# Replacements in an antibody Fv against a Nitrososphaerota acylphosphatase

The surface covered by this antibody, on an acylphosphatase from Nitrososphaerota, was made mostly of loops and adjoining strands. It offered exposed backbone for hydrogen bonding, a phenylalanine and an isoleucine for packing, and arginines projecting from a strand and a helix.

Target sequence: MTNQRVRLFVTGRVQGVFFRQSLKAKSIQNNVFGWVKNLPDGRVECVLEGTGDNVSKLVKWAHVGPANSIVENVEIHDEEFNNEFSKFDVLY

Starting Fv: VH: QVQLVQSGAEVKKPGASVKVSCKAFGYTFLGHDIHWVRQAPGQGLEWVGWIHPRTGLTNYAQKFQGRVTMTRDTSISTAYMELSRLRSDDTAVYYCARTDQDTGALEIWGQGTMVTVSS VL: DIQMTQSPSSVSASVGDRVTIACRASESSSLYFNWYQQRPGKAPQLLIYAATNLQSGVPSRFSGSGSGTDFTLTINSLQPEDFATYYCQQNYKGVSTFGGGTKLEIK

Folding the sequences together gives this model.
Amino acid sequence: MTNQRVRLFVTGRVQGVFFRQSLKAKSIQNNVFGWVKNLPDGRVECVLEGTGDNVSKLVKWAHVGPANSIVENVEIHDEEFNNEFSKFDVLY
Amino acid sequence: QVQLVQSGAEVKKPGASVKVSCKAFGYTFLGHDIHWVRQAPGQGLEWVGWIHPRTGLTNYAQKFQGRVTMTRDTSISTAYMELSRLRSDDTAVYYCARTDQDTGALEIWGQGTMVTVSS
Amino acid sequence: DIQMTQSPSSVSASVGDRVTIACRASESSSLYFNWYQQRPGKAPQLLIYAATNLQSGVPSRFSGSGSGTDFTLTINSLQPEDFATYYCQQNYKGVSTFGGGTKLEIK
Repeated sequence: MTNQRVRLFVTGRVQGVFFRQSLKAKSIQNNVFGWVKNLPDGRVECVLEGTGDNVSKLVKWAHVGPANSIVENVEIHDEEFNNEFSKFDVLY
Repeated sequence: QVQLVQSGAEVKKPGASVKVSCKAFGYTFLGHDIHWVRQAPGQGLEWVGWIHPRTGLTNYAQKFQGRVTMTRDTSISTAYMELSRLRSDDTAVYYCARTDQDTGALEIWGQGTMVTVSS
Repeated sequence: DIQMTQSPSSVSASVGDRVTIACRASESSSLYFNWYQQRPGKAPQLLIYAATNLQSGVPSRFSGSGSGTDFTLTINSLQPEDFATYYCQQNYKGVSTFGGGTKLEIK
């Protein structure tokens, strides 16, 4: 039961499909905090902090995405847990 | 400033093909789907399909499967719709529309391209 | 594909009236449900996204509601510029479907 922080880069048809808002909702439901944003190149980037089990649930979800998405790849970067976040923000 | 500009009106005979262009201005083309929606004279809106510019992925309405091809050229920020084996009931205004960055609602519309199919 | 039934197909009303337009979907999620206005000779314009949210610049006399399979567009206190055709639309599971449209005419 370790705390975990990950940075994800999600590639595919992932903008304009409610991806950021769905990730926020799922993260809050699972006590995962951080942020998510659309990149100019069409990818979605996020940072997720929480328990290893809960972060893993969000990473698994990110490979699927919401109903309208087509996720081609999820690039995962492990980072040092910092307890940095107390909320989950959609960044613009 | 953000806008979609479509190619001009076309007159075609039954059995021909038409290719309509949709050039994007004022935003980063790669991340927003482009939808194609048509409207026959006096009729409602009918979805034809979408293309995702970054990946080239497409999805077509079942009615158009096998007759429509959507492509794009990312170097000139332009999407294309080609409809083949035209018939008189393909006479319509063809719109392109860009999704919003969040929900996929069709936020920005082109001016429309009239395609007339007559013998 | 998702079936969309929009009613009525036309309505005649006066400036100042309240008008309600209904749309029923065979399968639905309010997150992906939208309303568009089309004035004669113009391209459609987005009015409402995710069932209830006003697009930027849309007057507050427009409102959207609904859940499950039933959705409603309401126009309170009609203005002259509101006489147009209205379409519901759903973009769900990678497929988009429009309702048949409602033509709103001056009485």

All structures and effects on binding described here were computed, not measured. Antibody residues are labelled heavy or light and numbered sequentially along each chain; all other residues belong to the target. Each design was built on the best one so far, called the parent.

## Heavy p.Asp33Asn/p.Arg54Lys

Heavy Asp33 formed a salt bridge with target Arg13, while heavy Arg54 lay against Asp41 and hydrogen-bonded to its backbone. With asparagine and lysine in their places, the design was predicted to bind far less strongly than the parent. No reliable binding arrangement emerged. Losing the charge opposite Arg13 was a plausible cause, but neither replacement was tested alone.

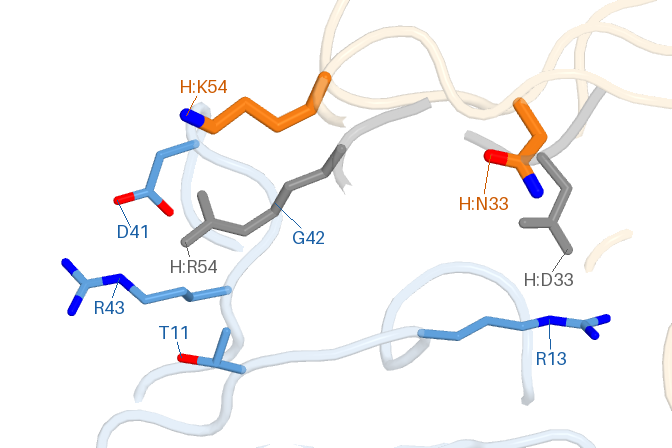
Heavy p.Asp33Asn/p.Arg54Lys, with old side chains in gray, new ones in orange, and target residues including Arg13, Asp41 and Arg43 in blue. Here and below, any dashes link polar atoms that lie close in one sampled model; some don't hold up in repeat predictions, and the text doesn't count them.

## Heavy p.His52Thr/light p.Gly94Arg

Heavy His52 rested on target Arg13, and the backbone of light Gly94 hydrogen-bonded to Asn68. In this antibody, the two replacements greatly boosted predicted binding, and both were carried forward.

Heavy Thr52 still touched Arg13. Light Arg94 kept the backbone bond, added another hydrogen bond to the Ser69 backbone and packed against Asn68 and Ile70. Elsewhere, heavy Arg54 gained a salt bridge with Asp41. The long side chain of light Arg94 probably covered surface that glycine could not, although either replacement may have driven the gain.

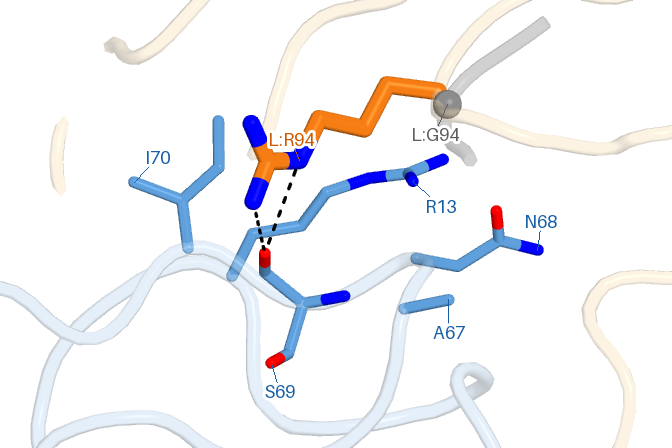
Light p.Gly94Arg beside target Asn68, Ser69 and Ile70.

## Heavy p.Leu30Ile/light p.Tyr92Trp

Heavy Leu30 leaned on target Asp41, while light Tyr92 only grazed Asn68. With both replacements included, the antibody was expected to underperform the parent by a wide margin. Heavy Ile30 still met Asp41 and light Trp92 reached Ala67, but the heavy Arg54 salt bridge and heavy-chain packing on Pro40 and Gly12 disappeared. Either new shape might have shifted the fit.

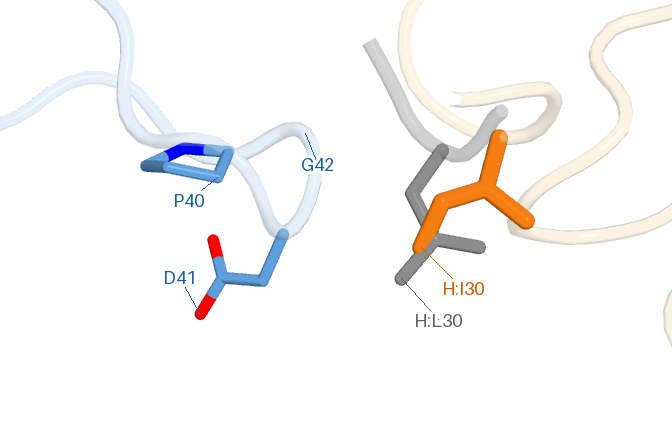
Heavy p.Leu30Ile beside target Pro40, Asp41 and Gly42.

## Heavy p.Gly104Ser

Heavy Gly104, in CDR-H3, was bonded backbone to backbone with target Gly16. The affinity prediction for serine was a steep decline from the parent. Heavy Ser104 merely brushed Gly16 and Asn68, and heavy Asp102 lost its backbone bond to Val17. Having no side chain, glycine probably allowed a close approach or backbone conformation that this pairing needed.

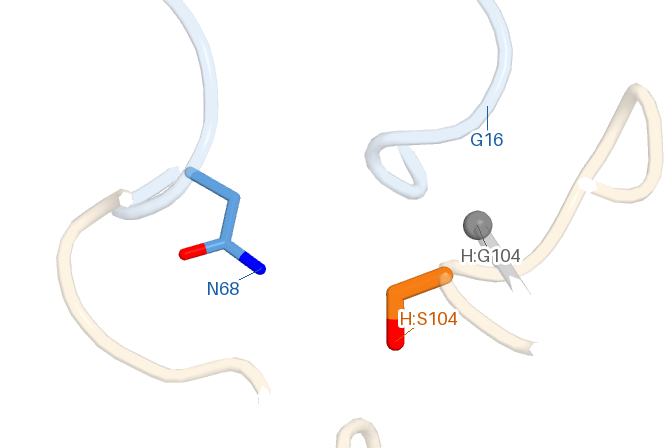
Heavy p.Gly104Ser with target Gly16 and Asn68.

## Heavy p.Gly31Leu

Here leucine was examined in place of heavy Gly31, which lightly touched target Gln15, Pro40 and Gly42. Modelled binding was sharply diminished. Heavy Leu31 packed against Pro40, but heavy Thr28 lost that contact and heavy Leu30 came off Asp41. The added bulk apparently displaced its neighbours.

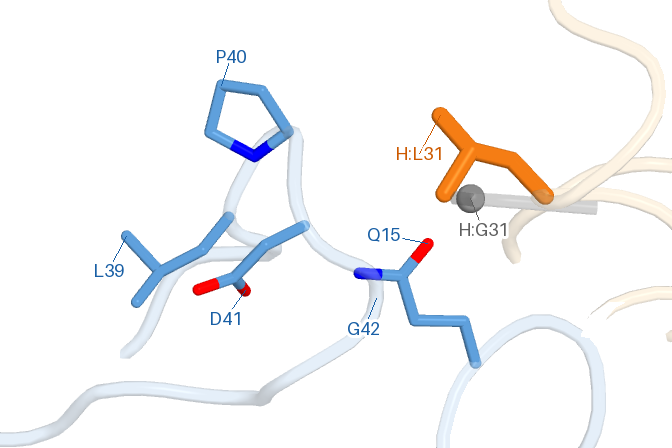
Heavy p.Gly31Leu near target Gln15, Pro40 and Asp41.

## Heavy p.Arg54Glu

Heavy Arg54 lay along target Asp41, Gly42 and Arg43, forming a salt bridge with the first but sitting near the positive charge of the last. The glutamate design was predicted to bind less strongly than the parent. Heavy Glu54 retained only the Gly42 contact, and its negative charge was probably unwelcome near Asp41.

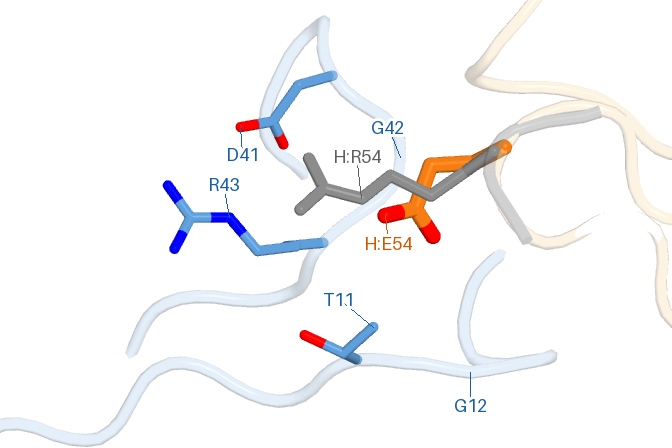
Heavy p.Arg54Glu with target Asp41, Gly42 and Arg43.

## Heavy p.Thr52Gln

Heavy Thr52 sat against target Arg13. In this antibody, glutamine there greatly reduced predicted binding. Heavy Gln52 still met Arg13, but heavy-chain packing on Pro40, Asp41 and Ile70 was lost as the light chain gained contacts with Val17 and Phe18. The longer side chain may have tilted the Fv.

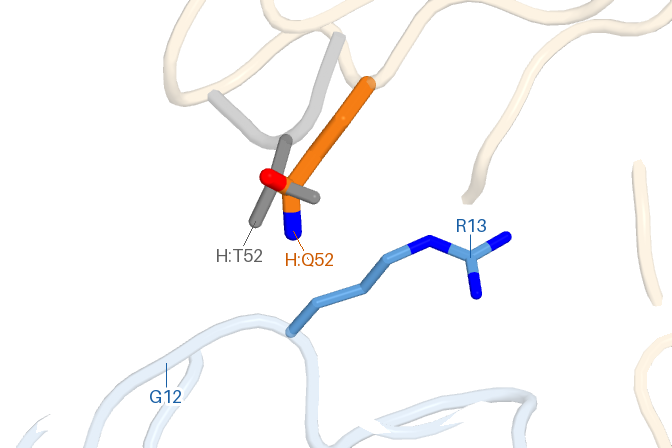
Heavy p.Thr52Gln beside target Gly12 and Arg13.

## Heavy p.Trp50Asp/p.Thr55His

Heavy Trp50 covered target Arg13 and Ile70, and heavy Thr55 touched Gly12 and Glu72. As long as it carried this pair of replacements, the antibody was expected to fall far behind the parent. Heavy Asp50 formed a salt bridge with Arg13, while heavy His55 found no stable contact. The new charge pair seemingly could not repay the packing lost across both positions.

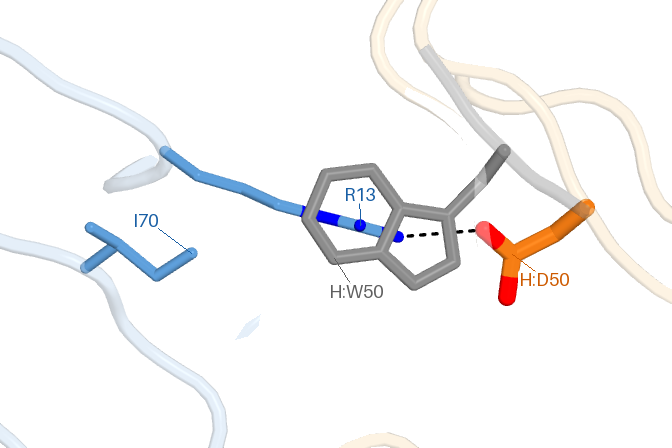
Heavy p.Trp50Asp with target Arg13 and Ile70.

## Heavy p.Thr52His/p.Thr55Arg

These heavy-chain threonines contacted target Arg13 from position 52, and Gly12 and Glu72 from position 55. Computed affinity after their replacement showed a large decline from the parent. Heavy His52 hydrogen-bonded to the Gly12 backbone and heavy Arg55 formed a salt bridge with Glu72, but heavy Arg54 lost its own bridge and heavy Leu57 left Gly12. Crowding was possible, though the contacts did not clearly explain so large a drop.

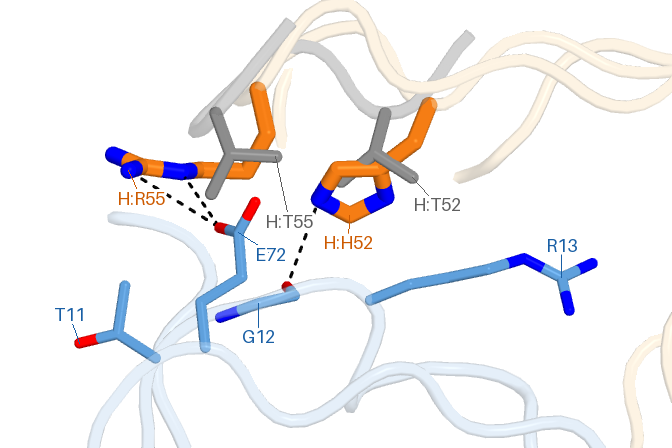
Heavy p.Thr52His/p.Thr55Arg with target Thr11, Gly12, Arg13 and Glu72.

## Heavy p.Thr52Trp/light p.Arg94Tyr

Here aromatic rings replaced heavy Thr52, which touched target Arg13, and light Arg94, which spanned Asn68 to Ile70. Predicted binding was greatly diminished. Heavy Trp52 packed against Gly12 and Arg13, and light Tyr94 hydrogen-bonded along Ala67 to Ser69. However, neither light Tyr94 nor heavy Trp50 packed on Ile70. The heavy-chain losses echoed those with heavy Gln52, suggesting that bulk at that position contributed.

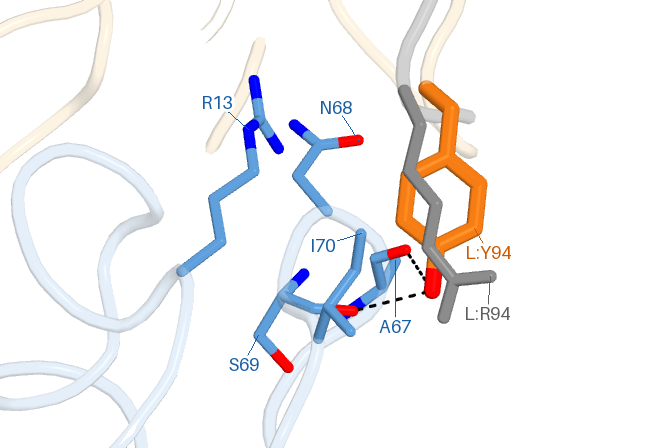
Light p.Arg94Tyr beside target Ala67, Asn68, Ser69 and Ile70.

## Heavy p.Arg54Ser

Serine replaced heavy Arg54, which had both a salt bridge with target Asp41 and a like charge nearby in Arg43. This design was predicted to bind more strongly than the parent, and it became the new parent.

Heavy Ser54 only skimmed Gly12, Asp41 and Gly42. Between opposite target charges, a small neutral residue may have escaped the repulsion that arginine and glutamate each faced. A salt bridge was evidently not always worth keeping.

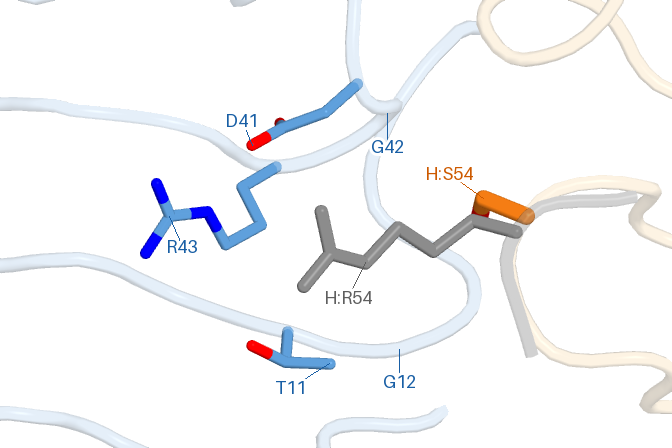
Heavy p.Arg54Ser near target Gly12, Asp41, Gly42 and Arg43.

## Heavy p.Gln101Pro/light p.Asn91Glu

Heavy Gln101 used its backbone to bond with target Gly16, Arg20 and Asn38, and touched target Tyr92. The light Asn91 backbone bonded to Asn68. Together, the replacements boosted predicted binding and were carried forward.

Heavy Pro101 kept the Gly16 and Asn38 bonds. Light Glu91 kept its backbone bond, packed on Asn68 and added a salt bridge with Arg13. That charge pairing, a loop stiffened by proline, or both could have accounted for the gain.

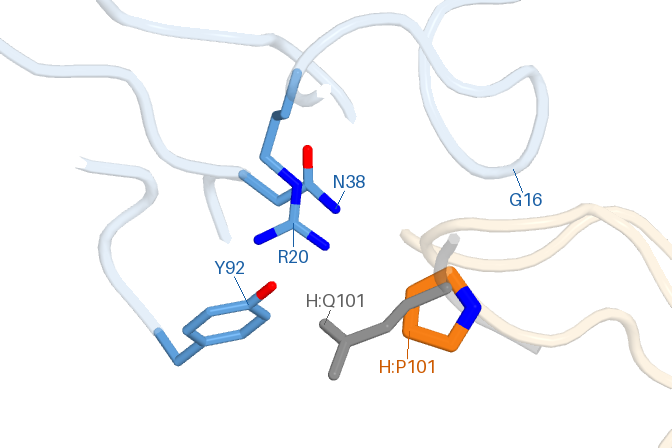
Heavy p.Gln101Pro with target Gly16, Arg20, Asn38 and Tyr92.

## Heavy p.Leu57Tyr

Heavy Leu57 rested against target Gly12, Ile70 and Glu72. With tyrosine included, the antibody was expected to track the parent closely, so leucine stayed. Heavy Tyr57 gained a hydrogen bond to Glu72 but gave up Gly12, perhaps an even exchange.

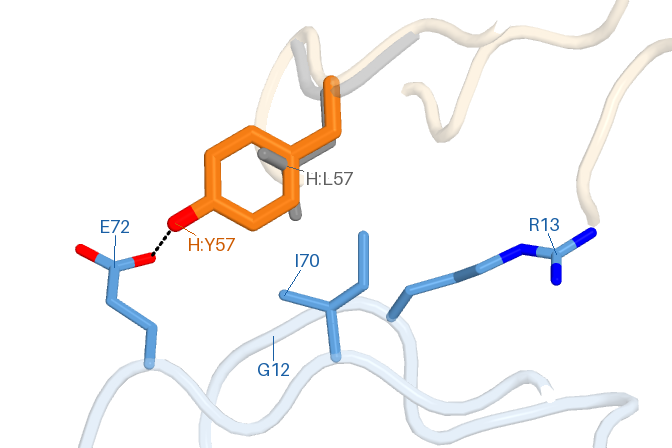
Heavy p.Leu57Tyr near target Gly12, Ile70 and Glu72.

## Heavy p.Pro101His

Heavy Pro101 held target Gly16 and Asn38 through its backbone. Predicted affinity with histidine showed no real departure from the parent, and proline was retained. Heavy His101 preserved both bonds, hydrogen-bonded to Arg20 and touched target Tyr92. The backbone thus seemed to matter more than the side chain here.

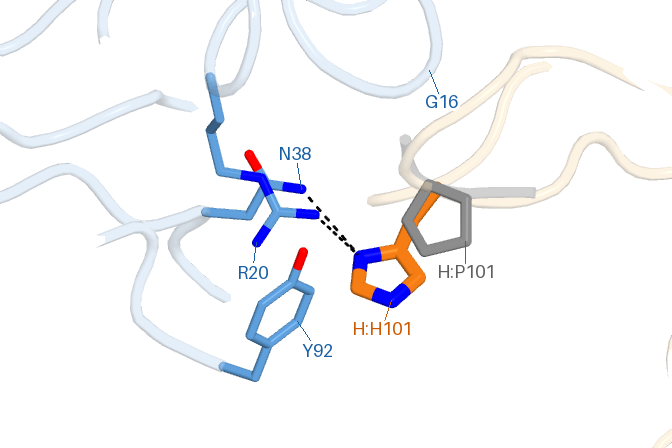
Heavy p.Pro101His with target Gly16, Arg20, Asn38 and Tyr92.

## Light p.Leu31Asn

Here asparagine was examined in place of light Leu31, which lay against target Phe18. Modelled binding was essentially unaffected, and the parent was kept. Light Asn31 also met the ring, suggesting that this contact did not require a hydrophobic side chain.

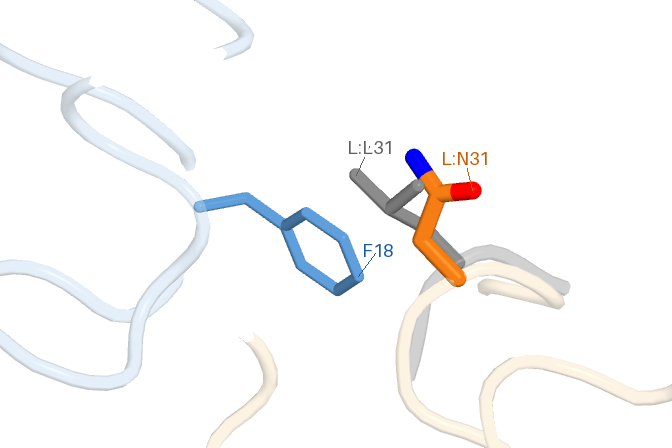
Light p.Leu31Asn beside target Phe18.

## Heavy p.Gly104Tyr/light p.Leu31Ile

Heavy Gly104 paired with the target Gly16 backbone, and light Leu31 touched Phe18. The design replacing both was predicted to bind less strongly than the parent. Both new side chains reached Phe18, but CDR-H3 lost backbone bonds to Gly16, Val17 and Asn38. As with serine, a side chain at heavy position 104 probably disturbed the loop pairing.

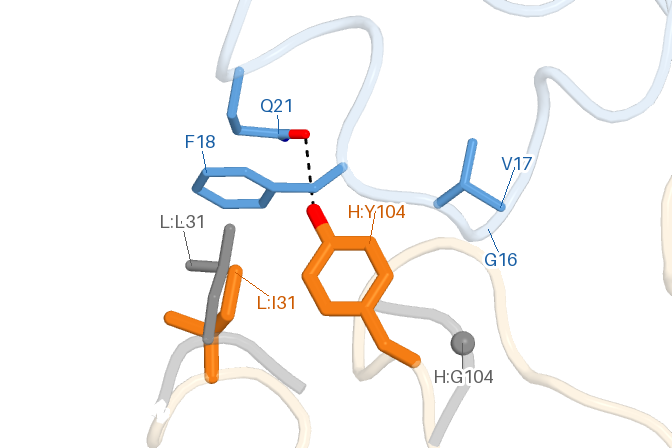
Heavy p.Gly104Tyr/light p.Leu31Ile with target Gly16, Val17, Phe18 and Gln21.

## Heavy p.Gly104Tyr/light p.Leu31Met

Tyrosine again replaced heavy Gly104 opposite target Gly16, while methionine replaced light Leu31 on Phe18. This combination greatly reduced predicted binding. Light Met31 kept the Phe18 contact and heavy Tyr104 hydrogen-bonded to Gln21, but the same backbone bonds were lost, probably at a greater cost. The contacts did not explain why this pair fared worse than the one with isoleucine.

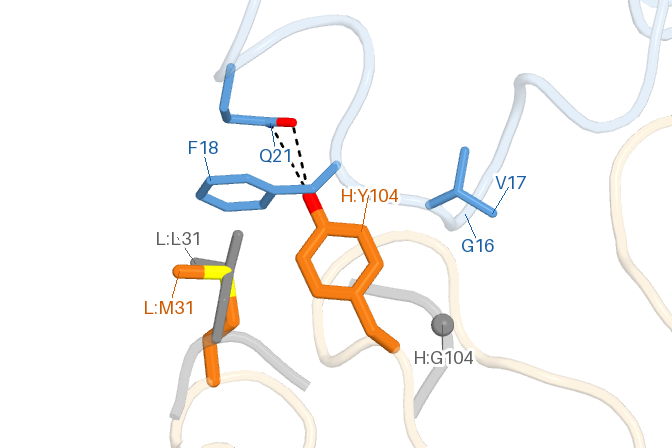
Heavy p.Gly104Tyr/light p.Leu31Met with target Gly16, Val17, Phe18 and Gln21.

## Heavy p.His52Thr/p.Arg54Ser/p.Gln101Pro with light p.Asn91Glu/p.Gly94Arg

The best design overall carried these five replacements. Its interface was modelled with confidence, and it was predicted to bind far more strongly than the starting Fv.

Final Fv: VH: QVQLVQSGAEVKKPGASVKVSCKAFGYTFLGHDIHWVRQAPGQGLEWVGWITPSTGLTNYAQKFQGRVTMTRDTSISTAYMELSRLRSDDTAVYYCARTDPDTGALEIWGQGTMVTVSS VL: DIQMTQSPSSVSASVGDRVTIACRASESSSLYFNWYQQRPGKAPQLLIYAATNLQSGVPSRFSGSGSGTDFTLTINSLQPEDFATYYCQQEYKRVSTFGGGTKLEIK

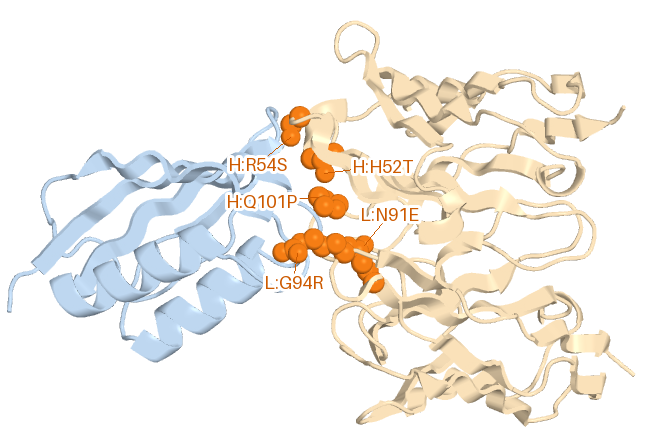
The whole final complex, with the target in pale blue, the antibody in pale orange and side chains that differ from the start as orange spheres.

The predictions favored surrounding target Arg13 with acidic side chains at heavy 33 and light 91, a broad aromatic ring at heavy 50 and a compact threonine at heavy 52. Of these, only heavy 52 was varied alone. They also favored a long side chain at light 94, where arginine stretched from Asn68 to Ile70.

Along target Gly16 to Phe18, the preferred designs preserved backbone pairing with CDR-H3, keeping glycine at heavy 104 and a salt bridge from heavy Asp102 to Arg20. Small, neutral serine did best at heavy 54, while heavy 57, heavy 101 and light 31 tolerated some variation. The predictions argued against extra bulk at heavy 31, 52 and 104, against charge at heavy 54, and against new contacts made at the expense of existing backbone bonds in CDR-H3.